# Fitting a helical minibinder to a Moumouvirus ankyrin repeat-containing protein

The site on this Moumouvirus protein posed a familiar chemical problem: helices displaying greasy side chains among lysines, asparagines and acids. A binder had to cover the hydrocarbon without stranding polar groups away from water. The starting design was a 78-residue helical minibinder.

Target: MINEYEFKKYLVDAIRIDNINSAIELIKKHKYYNVALDTSIKENYIMLVKYLIINKYCSIDDAIIISLENLQMEIFSYLKKFVTDLKPLLNVVILNNNADSIIQIMEKIQDPYNFFY

Starting binder: MRRREFSAEEVAAIIATLRRILRRPRREYRRVEAEIERGDSEELRERAEDLREMIEFVRDLLREFLKDNGLEGLFERV

Predicted starting complex, target first:
């Protein structure tokens, strides 16, 4: 069984030769869904993003935030069609702000209003 | 709002993250606008429209968050 790093490497190889069947077989076998989603969006491989979303292996809200962070306009446009409520997206933003980021902000700024600059 | 209250630390982190997400599309939008001024292109205009839609979506996220937390006055700074 391969680890996430090896899985990502093989998945990138399959994506870059546009071999969706090989990519899907890797995902079915190893089940690193979140790594597959992140990799697919960063590689701008919408076919695999659709596979992961349609089969409910990955959160639409997670995928939207990753696409925004990576300026993946086509993938974002596809995913936006499924948005009915912005509040779950805000929760993803909170979760993506790990303790390290929050701690660094708090140490530098005592007043959140001063942080805006 | 009654769904969830955010600490001051969480508010600051969320605002910072949404502003960070806005930096790249805003920078790219300005670059595309400058390129359009140098030469007309349907591809450039379509790219600008896509970027505008992305920017407005993130701004809607921020507006919703600030409104829910009684901080609407901060929206102008994004």
């Amino acid at each position: 069984m391969i680890n996430e790093y090896e899985f990502k490497k093989y998945l990138v190889d399959a994506i870059r030769i546009d071999n969706i069947n090989s990519a899907i077989e890797l995902i079915k076998k190893h089940k690193y869904y979140n790594v597959a989603l992140d990799t697919s969006i960063k590689e701008n491989y919408i076919m695999l993003v659709k596979y992961l979303i349609i089969n409910k292996y990955c959160s639409i809200d997670d995928a939207i935030i990753i696409s925004l962070e990576n300026l993946q306009m086509e993938i974002f446009s596809y995913l936006k069609k499924f948005v009915t409520d912005l509040k779950p997206l805000l929760n993803v933003v909170i979760l993506n702000n790990n303790a390290d980021s929050i701690i660094q902000i708090m140490e530098k700024i005592q007043d959140p209003y001063n942080f805006f600059y | 709002m009654r769904r969830r209250e955010f600490s001051a630390e969480e508010v600051a982190a969320i605002i910072a993250t949404l502003r960070r997400i806005l930096r790249r599309p805003r920078r790219e939008y300005r670059r595309v606008e400058a390129e359009i001024e140098r030469g007309d292109s349907e591809e450039l205009r379509e790219r600008a429209e896509d970027l505008r839609e992305m920017i407005e979506f993130v701004r809607d996220l921020l507006r919703e968050f600030l409104k829910d937390n009684g901080l609407e006055g901060l929206f102008e700074r994004v």

All structures were computed, and each outcome was read from a model's assessment of the interface, not from experiment. Each mutant was built on, and compared with, the best design so far, the incumbent. Swapped residues always belong to the binder.

1. Ala13 to Ser and Arg20 to Tyr altered the first helix, where the alanine touched target Asn97 and Ile102 and the arginine formed a salt bridge with target Glu69. The pair was predicted to impair binding. Ser13 hydrogen-bonded to Asn97, but Tyr20 found no stable partner, and binder Glu53 lost its bridge to target Lys80. The lost charge pairs may have outweighed the new bond.

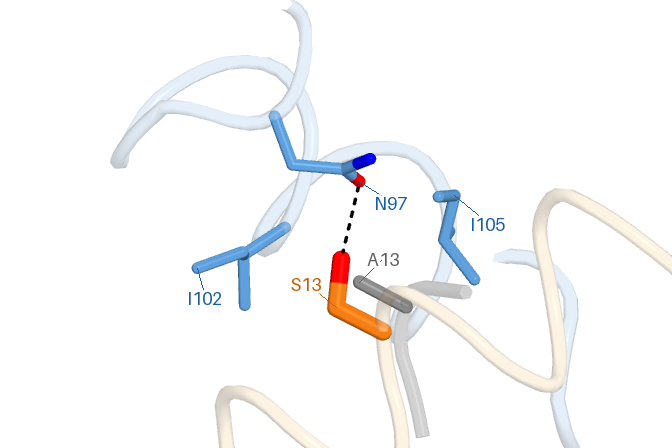
Ala13 to Ser beside target Asn97, Ile102 and Ile105, with the old side chain gray, the new one orange and target residues blue. Here and below, any dashes link polar atoms that lie close in one sampled model; the text follows the consensus of the predictions, so the two can differ.

2. Ala8 to Thr, Met54 to Phe and Leu61 to Phe came together. Ala8, in the first helix, had no regular contact; in the second, Met54 lay against target Leu68, Leu71, Met73 and Phe76, and Leu61 against Leu86, Leu89 and Leu90. The calculation strongly disfavored the mutant and could not place it reliably. Rigid rings may have overfilled spaces suited to aliphatic chains.

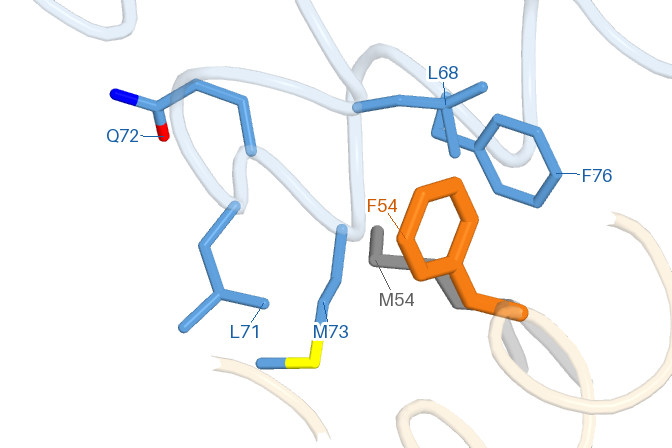
Met54 to Phe, overlaid on the earlier pose, among target Leu68, Leu71, Met73 and Phe76.

3. Ala12 to His and Glu28 to Val replaced first-helix residues touching target Ile105 and Leu71, respectively. The predicted effect was neutral. His12 lost its contact while Val28 kept Leu71, suggesting that neither original side chain was essential.

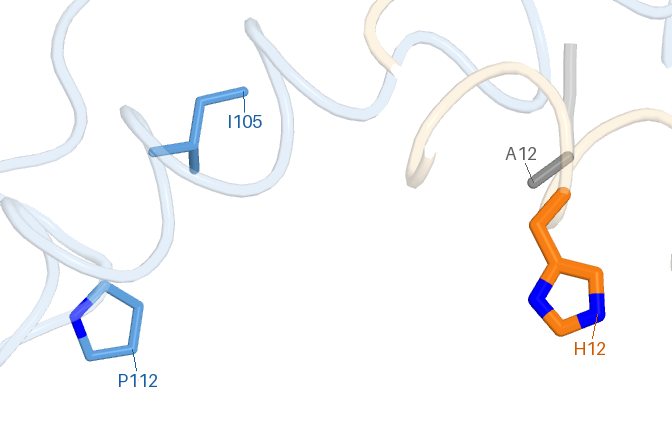
Ala12 to His near target Ile105 and Pro112.

4. Thr17 to Val accompanied Glu28 to Arg. The threonine, midway along the first helix, touched target Val93 and hydrogen-bonded to Asn97; the glutamate rested on Leu71. Predicted to improve binding, this mutant became the incumbent. Val17 only grazed its neighbors and Arg28 had no lasting contact, though binder Arg24 now leaned on Leu71. The threonine's hydrogen bond seemed dispensable, but the contacts did not clearly explain the gain.

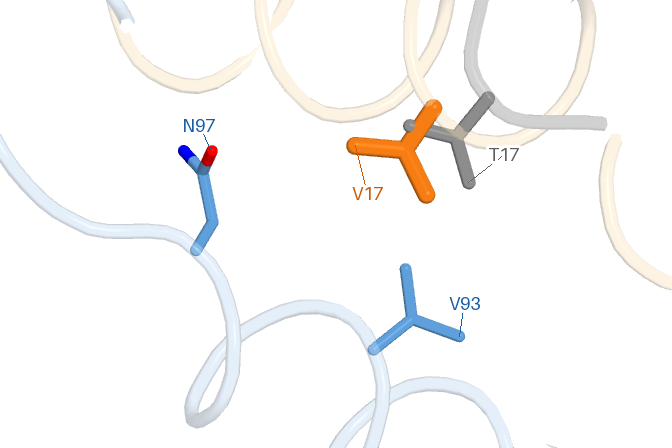
Thr17 to Val beside target Val93 and Asn97.

5. Arg24 to Lys changed that first-helix neighbor of target Leu71, while Glu64 to Gly changed a second-helix residue that touched Leu90 and paired with Lys87. The swaps were predicted to be strongly deleterious. Lys24 only brushed Glu69 and Leu71, and Gly64 reached nothing. Glycine was a plausible culprit, since it both removed a salt bridge and tends to loosen helices.

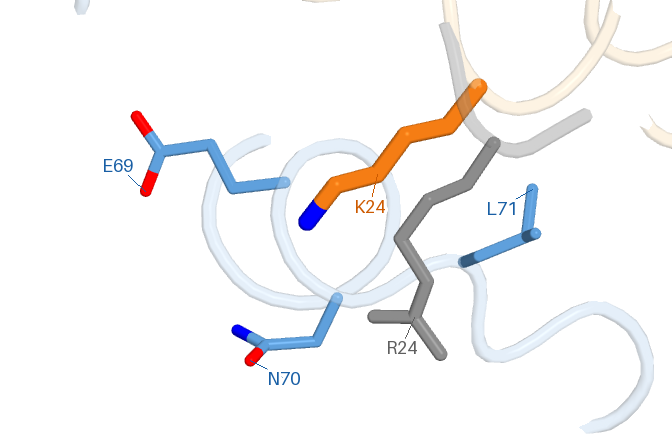
Arg24 to Lys near target Glu69, Asn70 and Leu71.

6. Arg24 to Val revisited the Leu71 contact, alongside Glu53 to Gln at the second helix's salt bridge to target Lys80. Predicted binding fell sharply. Val24 scarcely reached Leu71, and Gln53 held Lys80 by a hydrogen bond alone. Lost reach, lost charge or both could have been responsible.

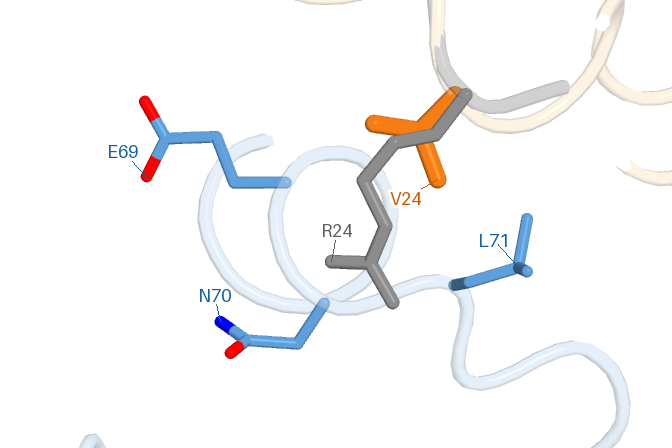
Arg24 to Val near target Glu69, Asn70 and Leu71.

7. Val17 to Leu enlarged a residue grazing target Val93 and Asn97, and Arg77 to Gly removed a third-helix side chain touching Tyr113. The calculation weighed heavily against them. Leu17 packed more fully, but Gly77 made no contact, and binder Arg3 approached the like-charged target Lys87. Repulsion or a loosened helix may have outweighed the extra packing.

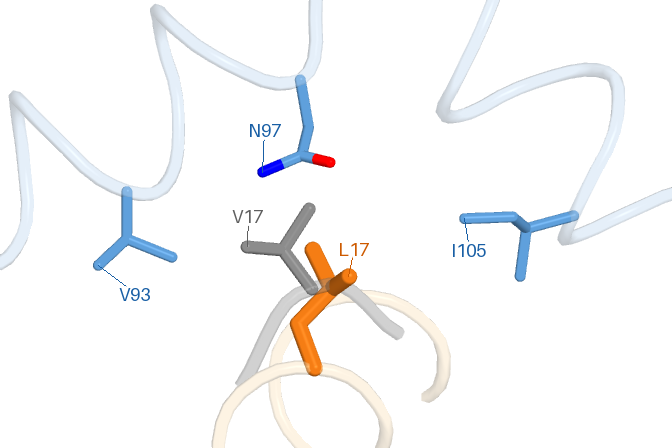
Val17 to Leu among target Val93, Asn97 and Ile105.

8. Glu53 to Arg and Leu62 to Trp both fell in the second helix, at residues engaging target Lys80 and Phe116, respectively. A large impairment of binding was predicted. Neither replacement held a contact, and binder Ile21 left target Leu68 and Glu69. Charge reversal beside a lysine was probably costly, although the bulky tryptophan might also have disturbed the fit.

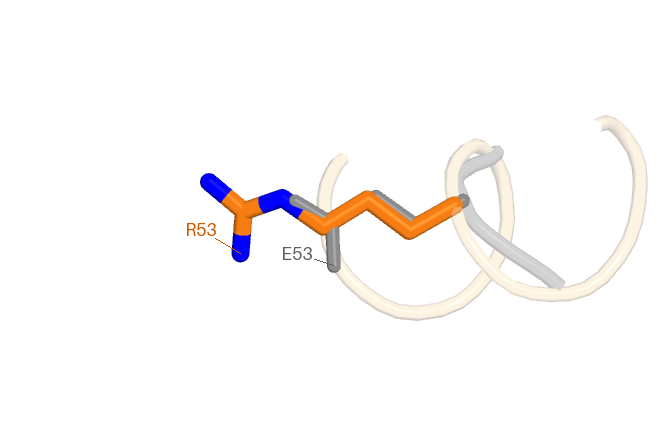
Glu53 to Arg, with the old binder overlaid on the new pose and no target residue near enough to draw.

9. Ala8 to Gly, Glu9 to Met and Arg77 to Leu altered the first and third helices. Ala8 was free of the target, Glu9 skimmed its Met106, and Arg77 touched its Tyr113. The calculation was indifferent. Met9 settled on Met106 and Leu77 on Phe116, so added grease at these margins apparently bought little.

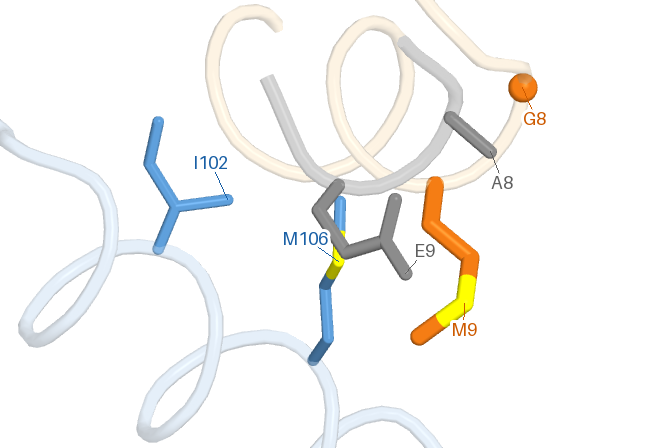
Glu9 to Met and Ala8 to Gly near target Ile102 and Met106.

10. Glu10 to Val and Tyr29 to Leu changed first-helix residues without regular target contacts; Arg47 to Gln changed a second-helix residue just reaching target Met73. The trio was predicted to be beneficial and became the incumbent. Contacts at all three positions stayed as they were, leaving the gain unexplained.

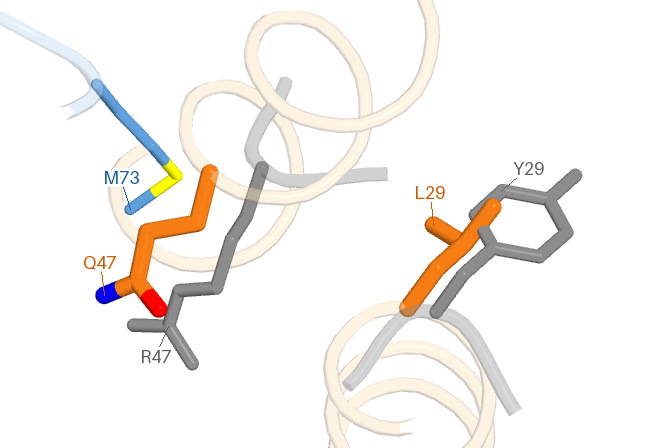
Arg47 to Gln and Tyr29 to Leu, shown with target Met73.

11. Met1 to Ser shortened the terminal residue, which touched target Ile94, and Asp50 to Ile replaced a second-helix acid lying on Met73. The calculation favored the pair, which was carried forward. Ser1 let go, while Ile50 kept Met73. Hydrocarbon probably suited methionine better than a water-seeking carboxylate did, though neither swap was tested alone.

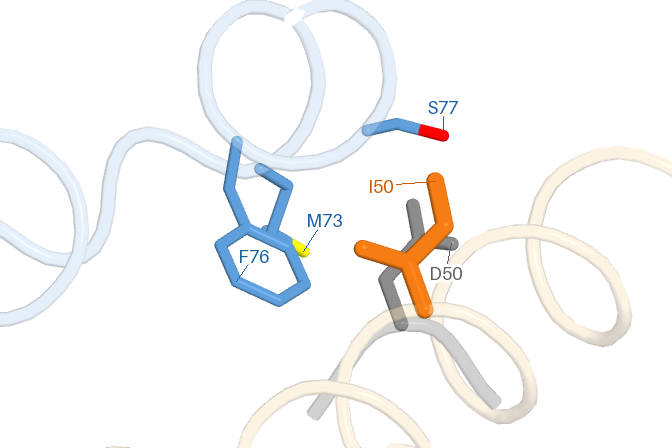
Asp50 to Ile beside target Met73, Phe76 and Ser77.

12. Glu35 to Gln and Arg77 to Tyr involved first- and third-helix residues with no consistent hold on the target in this incumbent. They were predicted to be neutral. Both replacements also stayed clear, as might be expected outside the interface.

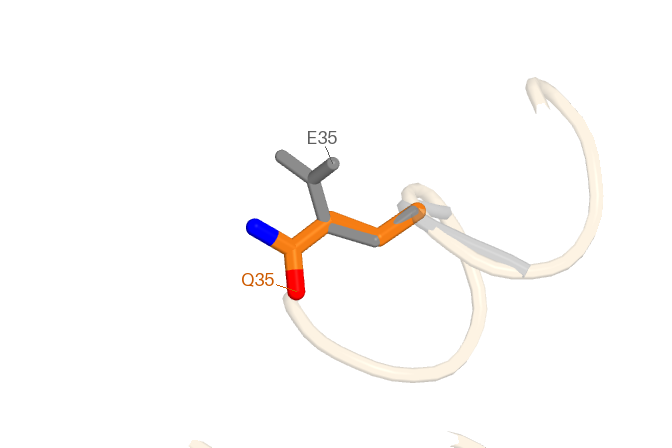
Glu35 to Gln, with the old binder overlaid on the new pose and no target residue within drawing range.

13. Glu9 to Asn changed a now unengaged first-helix residue, while Ile50 to Leu and Leu51 to Phe changed second-helix neighbors covering target Met73. The mutant was strongly disfavored. Both still touched Met73 and Asn9 reached Met106, but the binder shifted. Shape, and not just greasiness, may have mattered around Met73.

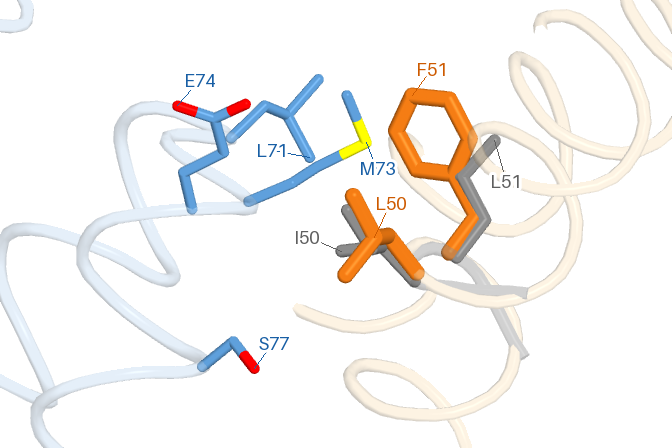
Ile50 to Leu and Leu51 to Phe near target Leu71, Met73, Glu74 and Ser77, with the old binder overlaid on the new pose.

14. Ile14 to Tyr was paired with Arg24 to Lys in the first helix. The isoleucine touched target Ile94; the arginine touched Leu71 and hydrogen-bonded to Glu69's backbone. Predicted binding hardly moved. In a shifted pose, Tyr14 added Asn97 and Ala99, bonding to the former's backbone, while Lys24 kept only its hydrogen bond. This tolerance of lysine pointed toward Gly64 in mutant 5, unless Tyr14 compensated here.

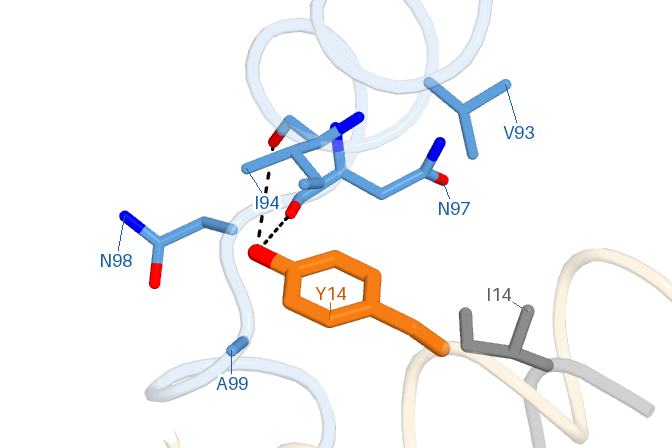
Ile14 to Tyr among target Val93, Ile94, Asn97, Asn98 and Ala99.

15. Ala16 to Arg and Arg19 to Leu in the first helix joined Leu66 to Met in the second; none of the originals then held the target. The calculation found little difference. Only Arg16 gained a contact, with target Phe116, which seemed too peripheral to matter.

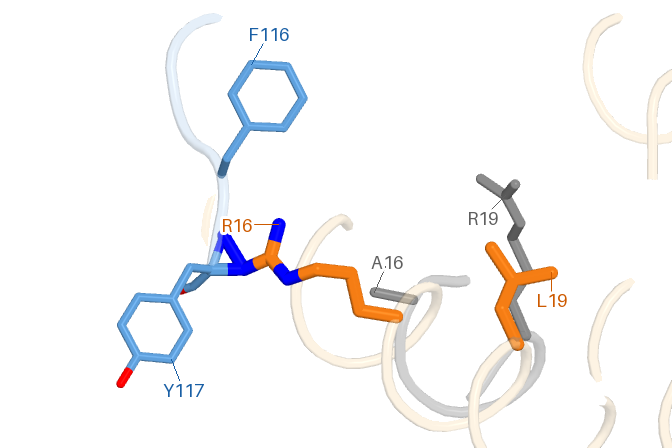
Ala16 to Arg and Arg19 to Leu near target Phe116 and Tyr117.

16. Ala13 to Leu and Arg77 to Tyr replaced first- and third-helix residues that lacked stable target contacts. The mutant was neither favored nor disfavored. Leu13 reached target Asn97, a polar partner probably offering little reward, and Tyr77 remained unengaged.

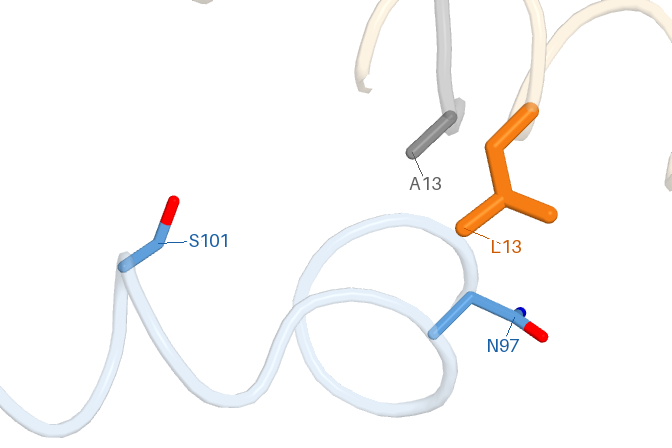
Ala13 to Leu beside target Asn97 and Ser101.

17. Leu51 to Lys and Phe57 to Leu altered the second helix. Leu51 covered target Met73, and Phe57 nestled among Ile64, Leu68, Phe76, Lys80, Val83, Leu86 and Leu89. The swaps were predicted to impair binding severely, and no dependable pose emerged. Leucine probably underfilled the pocket, though placing a charge against Met73 could also have hurt.

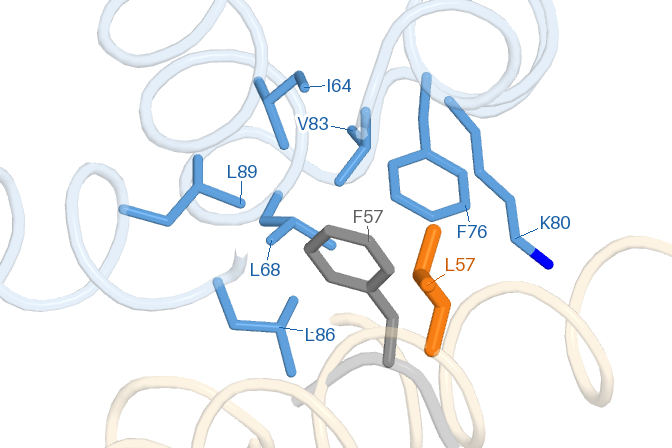
Phe57 to Leu, overlaid on the earlier pose, among target Ile64, Leu68, Phe76, Lys80, Val83, Leu86 and Leu89.

18. Ala13 to Leu returned at its unengaged position, with Asp60 to Glu at a second-helix residue skimming target Leu86. The prediction was neutral. Leu13 brushed Asn97 and Glu60 still only skimmed Leu86, so little seemed to have changed chemically.

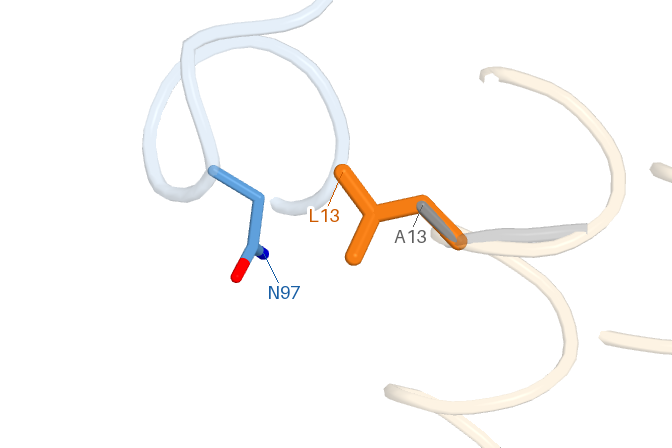
Ala13 to Leu near target Asn97, with the old binder overlaid on the new pose.

19. Ala13 to Leu and Ala16 to Arg enlarged two first-helix residues that stood clear of the target. Predicted binding was essentially unchanged. Leu13 now met target Asn98 and Arg16 found nothing; such wandering contacts suggested that neither had a defined pocket.

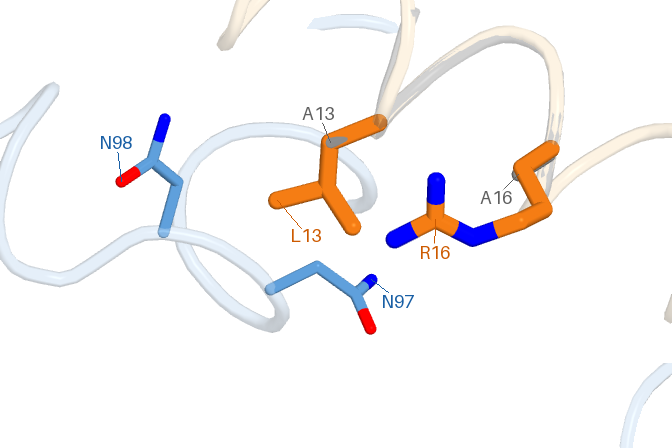
Ala13 to Leu and Ala16 to Arg near target Asn97 and Asn98, with the old binder overlaid on the new pose.

The best design was mutant 11, carrying Met1 to Ser, Glu10 to Val, Thr17 to Val, Glu28 to Arg, Tyr29 to Leu, Arg47 to Gln and Asp50 to Ile. It was predicted to bind far better than the start, with a confidently modelled interface.

Final binder: SRRREFSAEVVAAIIAVLRRILRRPRRRLRRVEAEIERGDSEELREQAEILREMIEFVRDLLREFLKDNGLEGLFERV

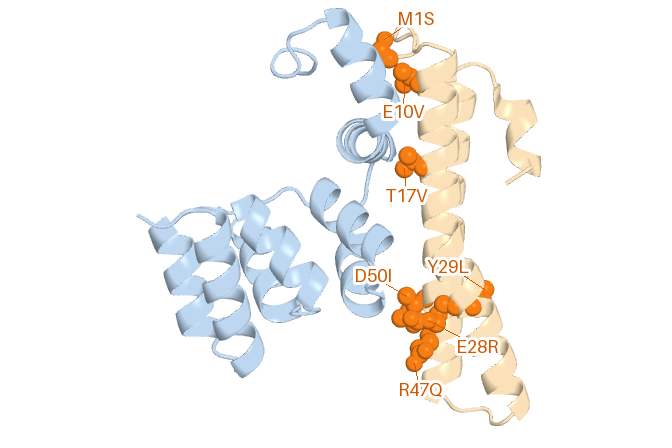
The final complex, with the target pale blue, the binder pale orange and side chains differing from the start as orange spheres.

The predictions favored a closely fitted hydrophobic face on the binder's second helix: aromatic Phe57 in the pocket lined by target Ile64, Leu68, Phe76 and Leu89, flexible Met54 beside it, aliphatic Leu61 over target Leu86 and Leu90, and Ile50 and Leu51 on target Met73. Around this face they favored acids at binder positions 64 and 68, paired with target Lys87, and probably at 53, although its bridge to Lys80 was absent from the final model. On the first helix, they favored keeping Val17 and a long basic side chain at 24 that could reach the backbone of target Glu69.

Because swaps always came in groups, individual blame remained uncertain. The disfavored patterns were rings at binder positions 51, 54 or 61, a smaller residue at 57, positive charge at 51 or 53, and glycine at 64 or 77. Extra contacts from positions 9, 13 and 16 brought no predicted gain.